User: What is the target, and where does the antibody sit on it?

Target: MNVGLVAHDAKKMLMQNLCIAYQDILRKHTLYATATTGKVIEEVTNLSIHKFQVGHFGGMHQIGALIQNNEIDLLIFLQDPDNKQRTQGFYDVLNLCDKHNIPCATNLPTAEALIMALDRGDLDWREMYK

Starting antibody Fv: VH: EVQLQQSGPDLVKPGASVKISCKTSGYSSKYFLFHWVKQSHGKSLEWIGGILNYFGEASYNQKFKDKATMTVDKSSSTGYMELRSLTSEDSAVYYCTRGPDDDSFDNYFEYWGQGTLVTVSS VL: DIQMTQTTSSLSASLGDRVTITCSASQGIGKALNWYQQKPDGTVKLLIYYASQLQSGVPSRFSGSGSGTDYSLTISNLEPEDIATYYCQQGYSTPRTFGGGTKLEIK

Modelled complex:
């Protein structure tokens, strides 16, 4: 399964903790991240992460293209709800996930639930309908 | 509020180098980027490149790859850009800017320094 | 590289007018289009991001619209402080590129 990992700055420590807690599940899958999120995860784990460019240099667009092409199976995008920098682009990514029935988590409880679902094989139906 | 204070104007000779500083202050994220933008007299703005404050990873506009070197000092929240082998074509105002936190979907220049005039003489 | 074009380089208008500045991209940029104001003293500030989102502290008389390749900035009820040059910029891909600018003058 192809898993996208992104965290706003205020949530990057939370992403680190999530990846530590679930690294045995996550290492079974292909992991994608922007350069900053990926490097932050690698500071605290030995996960193998396919890192795109830094988000501002095109990394968010690279992940968005995979979503648009239905090549992401699970998106974990830990957003900061108090960040004034929230934009229509973030909501357009969520709309793309909905168009392709891509499971998407924007907070920790949802991310944990979806990672556990991933491990149980509950998301394997996506391979049938791509 | 986030503010960017640039070093003062420079008058330099052809062939020399100049290093421009940009100090950010105010509340800011840990993983922000410094960007550098050139404006020649009477012309539009050109993006030179950007550098991530925390990890020092940089991306350059290919046009400026052999002209500019960006560095950061994350302990002082200061970005630097060095311009080398100066010619009259390098005479311009140089802005530092700061975008949103990295890993937002948006790629805009939210905060701007006051600009640094570089004049390459005779 | 994505070329940004502002066909009007200079524009004169009267106080209170509604002014529209246009910008086109050489390819679709997914609404990753930003607008900046540069005052005569050289100060630059962001007005609009993601085609239509108003930056905090920017007066509501500024608005943006567009999608695909064609974008516009509208200033309603023009005020003296709006004397400036206006630039569009694409945030879709690197290198980031700007339009040539539209200088706004008051008659």
């Amino acid at each position: 399964m192809n898993v996208g990992l992104v965290a706003h700055d205020a949530k990057k420590m939370l992403m680190q903790n999530l990846c530590i807690a679930y690294q045995d599940i996550l290492r079974k899958h292909t992991l994608y991240a922007t350069a900053t999120t990926g490097k932050v995860i690698e500071e605290v784990t030995n996960l193998s992460i396919h890192k795109f460019q830094v988000g501002h240099f095109g990394g968010m667009h690279q992940i968005g293209a995979l979503i648009q092409n239905n090549e992401i199976d699970l998106l974990i995008f830990l957003q900061d709800p108090d960040n004034k920098q929230r934009t229509q682009g973030f909501y357009d990514v969520l709309n793309l996930c909905d168009k392709h029935n891509i499971p998407c988590a924007t907070n920790l409880p949802t991310a944990e639930a979806l990672i556990m679902a991933l491990d149980r094989g509950d998301l394997d139906w996506r391979e049938m309908y791509k | 509020e986030v503010q960017l204070q640039q070093s003062g104007p420079d008058l330099v000779k052809p062939g020399a180098s100049v290093k421009i500083s940009c100090k950010t202050s105010g509340y800011s994220s840990k993983y922000f980027l410094f960007h550098w933008v050139k404006q020649s007299h009477g012309k539009s703005l050109e993006w030179i490149g950007g550098i991530l404050n925390y990890f020092g990873e940089a991306s350059y506009n290919q046009k400026f790859k052999d002209k500019a070197t960006m560095t950061v000092d994350k302990s002082s929240s200061t970005g630097y850009m060095e311009l080398r082998s100066l010619t009259s074509e390098d005479s311009a105002v140089y802005y530092c800017t700061r975008g949103p936190d990295d890993d937002s979907f948006d790629n805009y220049f939210e905060y701007w320094g006051q600009g640094t005039l570089v004049t390459v003489s005779s | 590289d994505i070329q940004m074009t502002q066909t009007t380089s200079s524009l004169s208008a009267s106080l209170g007018d509604r002014v529209t500045i246009t910008c086109s991209a050489s390819q679709g940029i997914g609404k990753a289009l930003n607008w900046y104001q540069q005052k005569p003293d050289g100060t630059v500030k962001l007005l609009i991001y993601y085609a239509s989102q108003l930056q905090s502290g920017v007066p509501s008389r500024f608005s943006g619209s567009g999608s695909g390749t064609d974008y516009s900035l509208t200033i309603s009820n023009l005020e003296p402080e709006d004397i400036a040059t206006y630039y569009c910029q694409q945030g879709y891909s690197t290198p980031r590129t700007f339009g040539g600018g539209t200088k706004l003058e008051i008659k």

Model: The target is methylglyoxal synthase from Clostridia. The site includes charged D9 and K12, a threonine-rich stretch at T34 to T37, the V54 to G59 loop, and helical surfaces around M60 and G89. Numbering runs sequentially along each chain, and antibody residues are marked heavy or light. All structures and outcomes here are computed, and none has been checked by experiment.

User: What does heavy E57N do in the first round?

Model: It is predicted to be harmless, and the parent sequence stays. A salt bridge to target K39 becomes a hydrogen bond while contact with target V54 persists, so the charge seems dispensable.

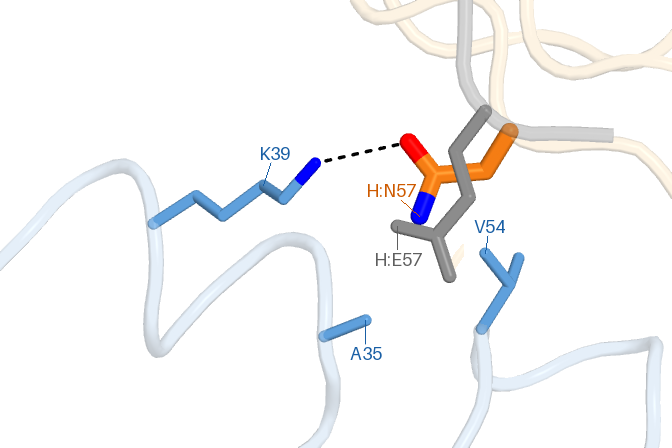
Heavy E57N, with the old side chain gray, the new one orange, and target A35, K39 and V54 blue. Each close-up shows one of several predicted models, with close polar atoms joined by dashes; the description keeps to bonds found in a majority of the models.

User: And heavy D103M?

Model: Predicted binding is about the same, so it is not kept. Aspartate pairs with target K12 and hydrogen-bonds to target T34 and T37. Methionine, in a shifted pose, lies against target residues including V6, A7, M60 and F77. Nonpolar contact may compensate for the lost polar bonds.

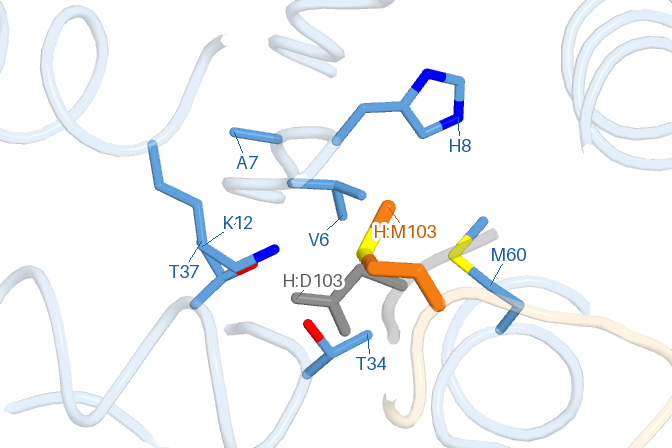
Heavy D103M with target V6, A7, K12, T34, T37 and M60.

User: What about heavy F105Y?

Model: The calculation favors it, and it enters the parent sequence. Both rings touch target M60 and G89, but tyrosine trades target F90 and V93 for H61, which also bonds to its backbone. The pose shifts, so the benefit need not come from the hydroxyl itself.

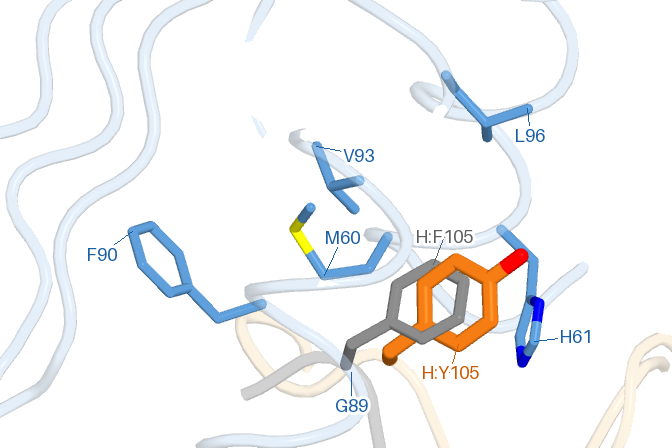
Heavy F105Y with target M60, H61, G89, F90 and V93.

User: How does light T94L fare?

Model: It underperforms in silico and is dropped. In the parent sequence, threonine hydrogen-bonds to the backbone of target G55 and H56. Leucine instead rests against target F57, and the pose moves. Losing the hydroxyl probably removes an anchor on this loop.

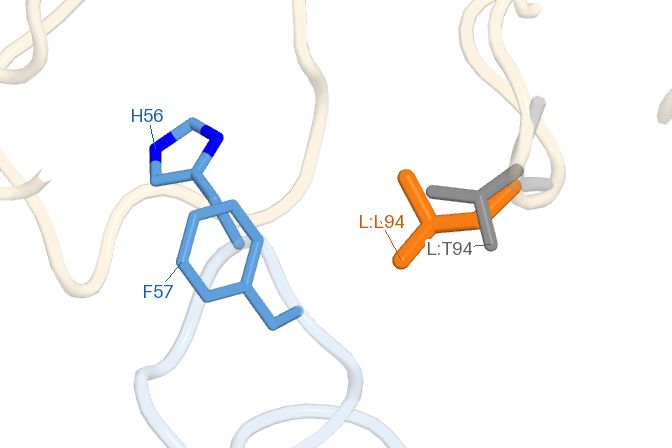
Light T94L with target H56 and F57, the old binder overlaid on the new pose.

User: And light Y49L?

Model: The calculation is indifferent, so tyrosine stays. Leucine at this framework position still touches target Q85 but loses the hydrogen bond to its backbone. A new bond from light Q53 to the target K84 backbone may offset that.

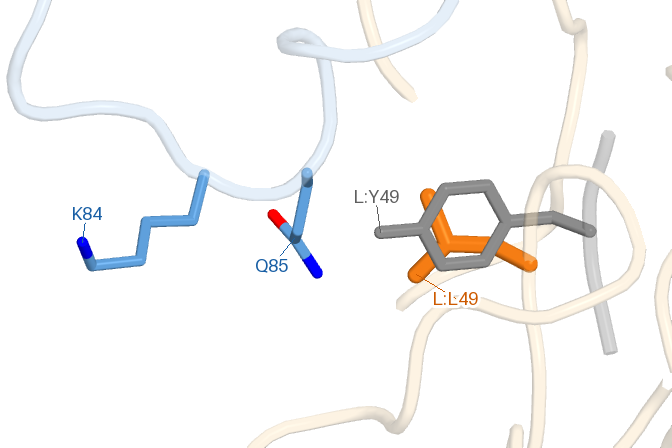
Light Y49L with target K84 and Q85.

User: What happens with light R96Y?

Model: Predicted binding is essentially unchanged, and the parent sequence stands. Arginine only grazes target F57 and G58, and tyrosine only grazes target F57, so little seems to be at stake.

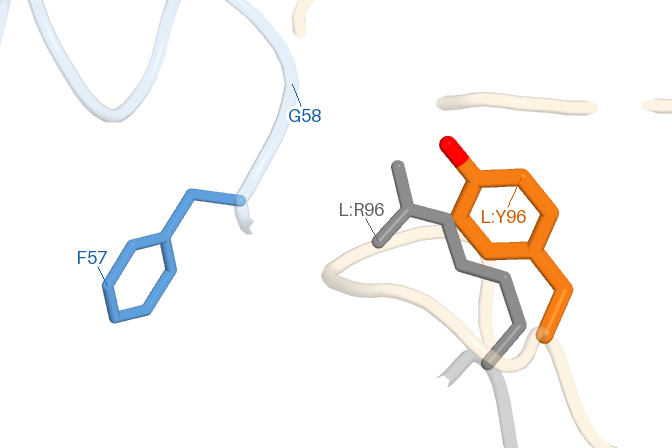
Light R96Y with target F57 and G58.

User: What about heavy S29R, heavy Y31R and light Y92I together?

Model: Predicted binding is far weaker, and none is kept. Heavy R29 gains a hydrogen bond to target Q85, and light I92 preserves contact with target H61. Heavy R31 forms a salt bridge with target D9 but gives up the tyrosine's packing against target T36 and V40. Heavy D101 also loses its salt bridge to target K12. These losses may outweigh the new bonds, though no single mutation can be blamed.

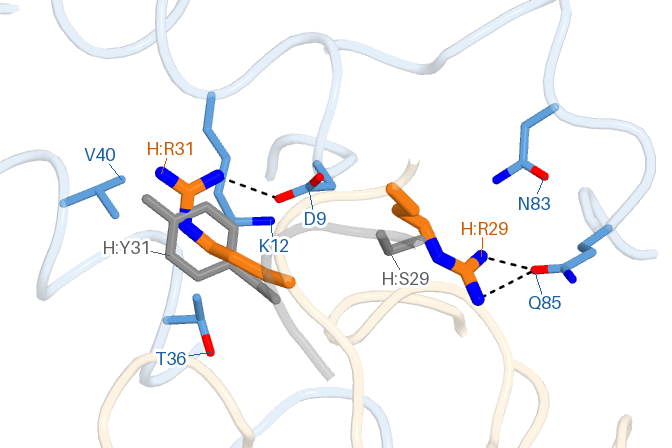
Heavy Y31R and S29R with target D9, K12, T36, V40 and Q85.

User: And heavy D106E?

Model: This mutation is predicted to be helpful and is carried forward. Aspartate has no stable contact in the parent sequence, whereas glutamate lies against target R86 and hydrogen-bonds to the backbone of target Q88 and G89. With the charge unchanged, the extra methylene probably supplies the necessary reach.

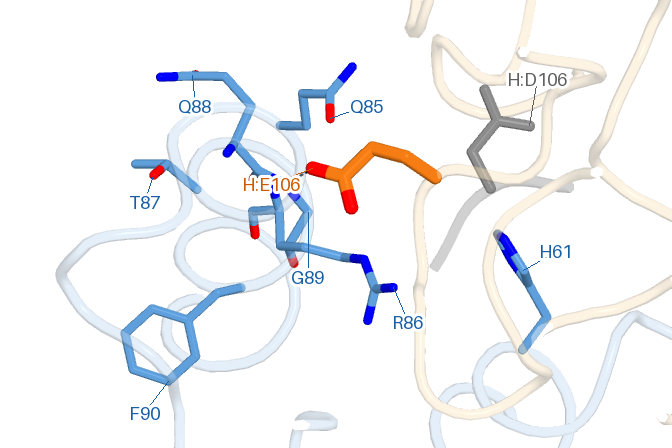
Heavy D106E with target R86, Q88 and G89.

User: What does heavy D101T do?

Model: It outperforms the parent sequence in silico and is adopted. Aspartate forms a salt bridge with target K12 but sits near the equally negative target D9. Threonine gives up the bridge and hydrogen-bonds to that aspartate instead. Relieving the repulsion plausibly matters more than keeping the ion pair.

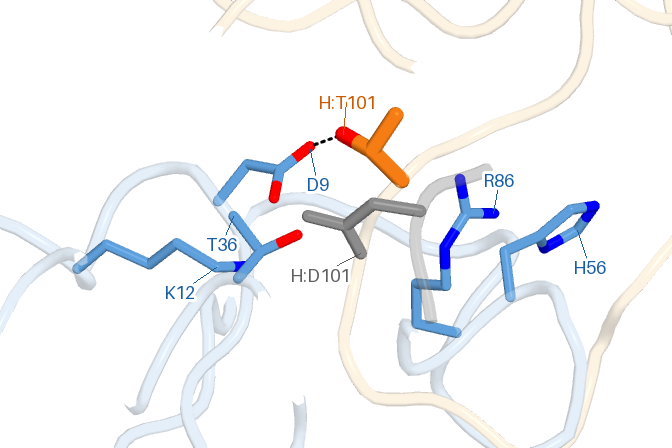
Heavy D101T with target D9 and K12.

User: How about a round combining heavy S29I, Y54G and D102I?

Model: It is strongly disfavored by the calculation and discarded. Heavy position 29 only brushes target D9 either way, and glycine removes a faint contact with target E43. The larger change is at heavy D102, which loses a salt bridge to target R86 and a bond to the target D9 backbone. Isoleucine meets target T36 and G58 in a shifted pose. That polar loss is a plausible cause, but it is not isolated.

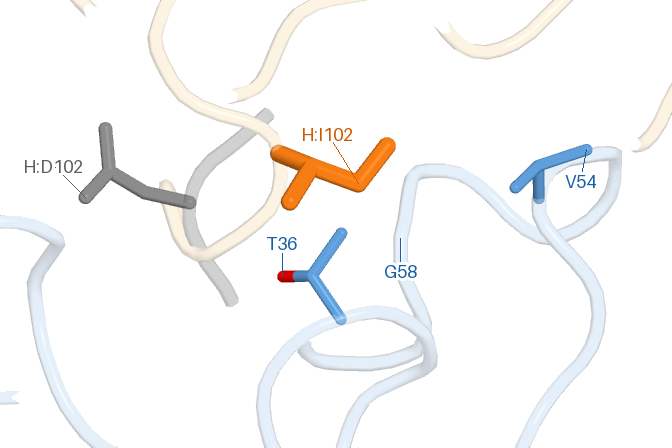
Heavy D102I with target T36, V54 and G58, the old binder overlaid on the new pose.

User: And heavy T101R and E110T with light Y49L?

Model: The set is predicted to be very harmful, so the parent sequence stays. Arginine pairs with target D9 but approaches positive target K12 and R86. The other two mutations each lose contact with target Q85, and the pose shifts. Light Y49L alone is neutral in an earlier parent, which points tentatively to the heavy mutations or the combination.

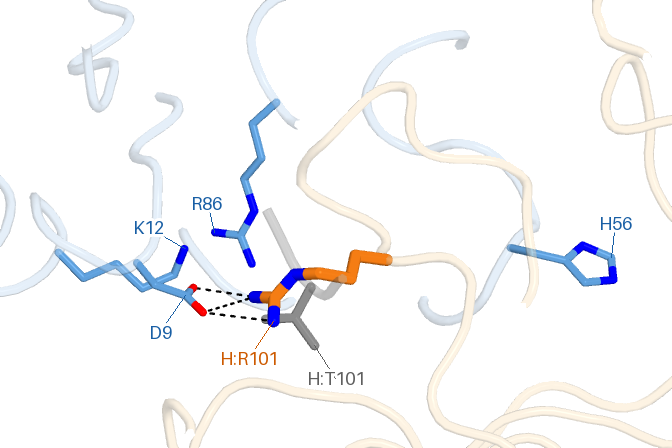
Heavy T101R with target D9, K12 and R86.

User: What about heavy L33Y, Y105M and N107Q?

Model: Predicted binding is stronger, and all three join the parent sequence. Heavy Y33 keeps contact with target F57, while heavy positions 33 and 107 both let go of target H56. Methionine retains target M60, H61, G89 and V93, covering fewer residues than tyrosine but adding a backbone bond to target H61. Elsewhere, heavy Y54 gains a hydrogen bond to target E43, and heavy D102 leaves the like charge of target D9. The local contacts do not clearly explain the gain, and credit belongs to the set.

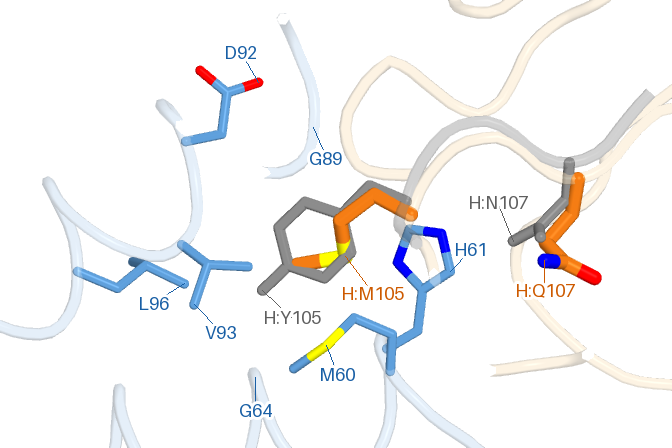
Heavy Y105M and N107Q with target M60, H61, G89 and V93.

User: How do heavy D103L, heavy M105E and light T94M fare?

Model: They underperform badly in silico and are left out. Leucine loses the aspartate's bonds to target K12, T34 and T37. Glutamate bonds to the target G89 backbone but abandons nonpolar target M60 and V93. Light M94 loses the bond to the target H56 backbone, and the pose shifts. Since heavy D103M is tolerated earlier, losing that aspartate may not be the whole explanation.

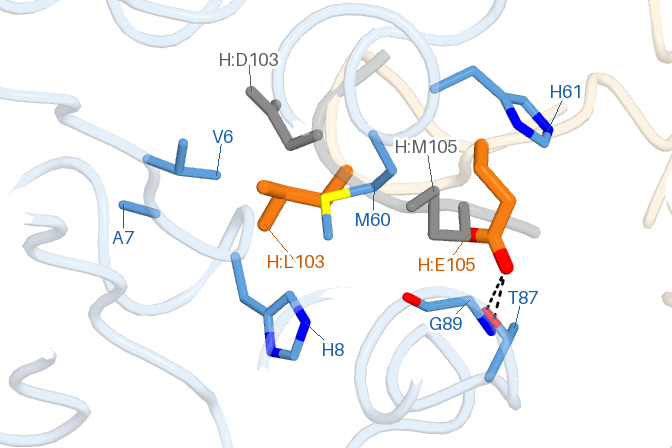
Heavy D103L and M105E with target M60, H61 and G89.

User: And heavy L52E?

Model: It is predicted to be harmless but brings no gain, so leucine remains. Packing against target T36 fades to a glancing touch, perhaps balanced by a new hydrogen bond between heavy S29 and target D9.

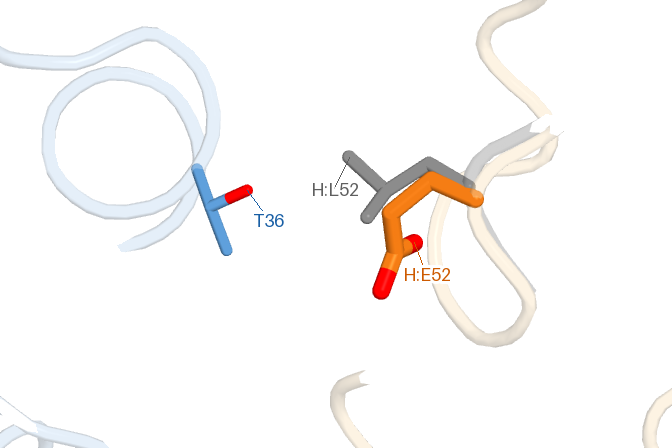
Heavy L52E with target T36.

User: Which design comes out best overall?

Model: The one carrying heavy L33Y, D101T, F105M (by way of tyrosine), D106E and N107Q, with the light chain unchanged. Its predicted binding is far stronger than the starting design's, and its interface is modelled with confidence.

Final design: VH: EVQLQQSGPDLVKPGASVKISCKTSGYSSKYFYFHWVKQSHGKSLEWIGGILNYFGEASYNQKFKDKATMTVDKSSSTGYMELRSLTSEDSAVYYCTRGPTDDSMEQYFEYWGQGTLVTVSS VL: DIQMTQTTSSLSASLGDRVTITCSASQGIGKALNWYQQKPDGTVKLLIYYASQLQSGVPSRFSGSGSGTDYSLTISNLEPEDIATYYCQQGYSTPRTFGGGTKLEIK

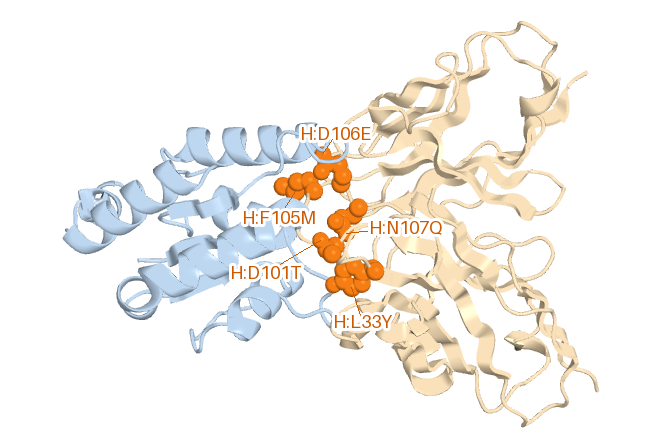
The whole final complex, with the target pale blue, the binder pale orange, and side chains that differ from the start as orange spheres.

User: What does this target want from a binder?

Model: The predictions favor an interface centered on the third heavy-chain CDR loop. Heavy 101 does best with a small, neutral, polar side chain amid the target's mixed charges. Aspartates at heavy 102 and 103 bond to the target's T34 to T37 stretch, although methionine is tolerated at the latter. Heavy 105 suits a sizable uncharged residue against target M60, H61 and G89, and heavy 106 benefits from glutamate's reach to the target Q88 and G89 backbone.

Around that center, the favored design keeps aromatics at heavy 31, 33 and 55, and a threonine at light 94 that bonds to the target H56 backbone. Heavy 52 and 57 and light 49 and 96 each tolerate the single mutation tried. The predictions argue against a bulky nonpolar residue at light 94. Less certainly, because these come only in combinations, they also disfavor arginine near target K12, isoleucine at heavy 102 and a negative charge at heavy 105.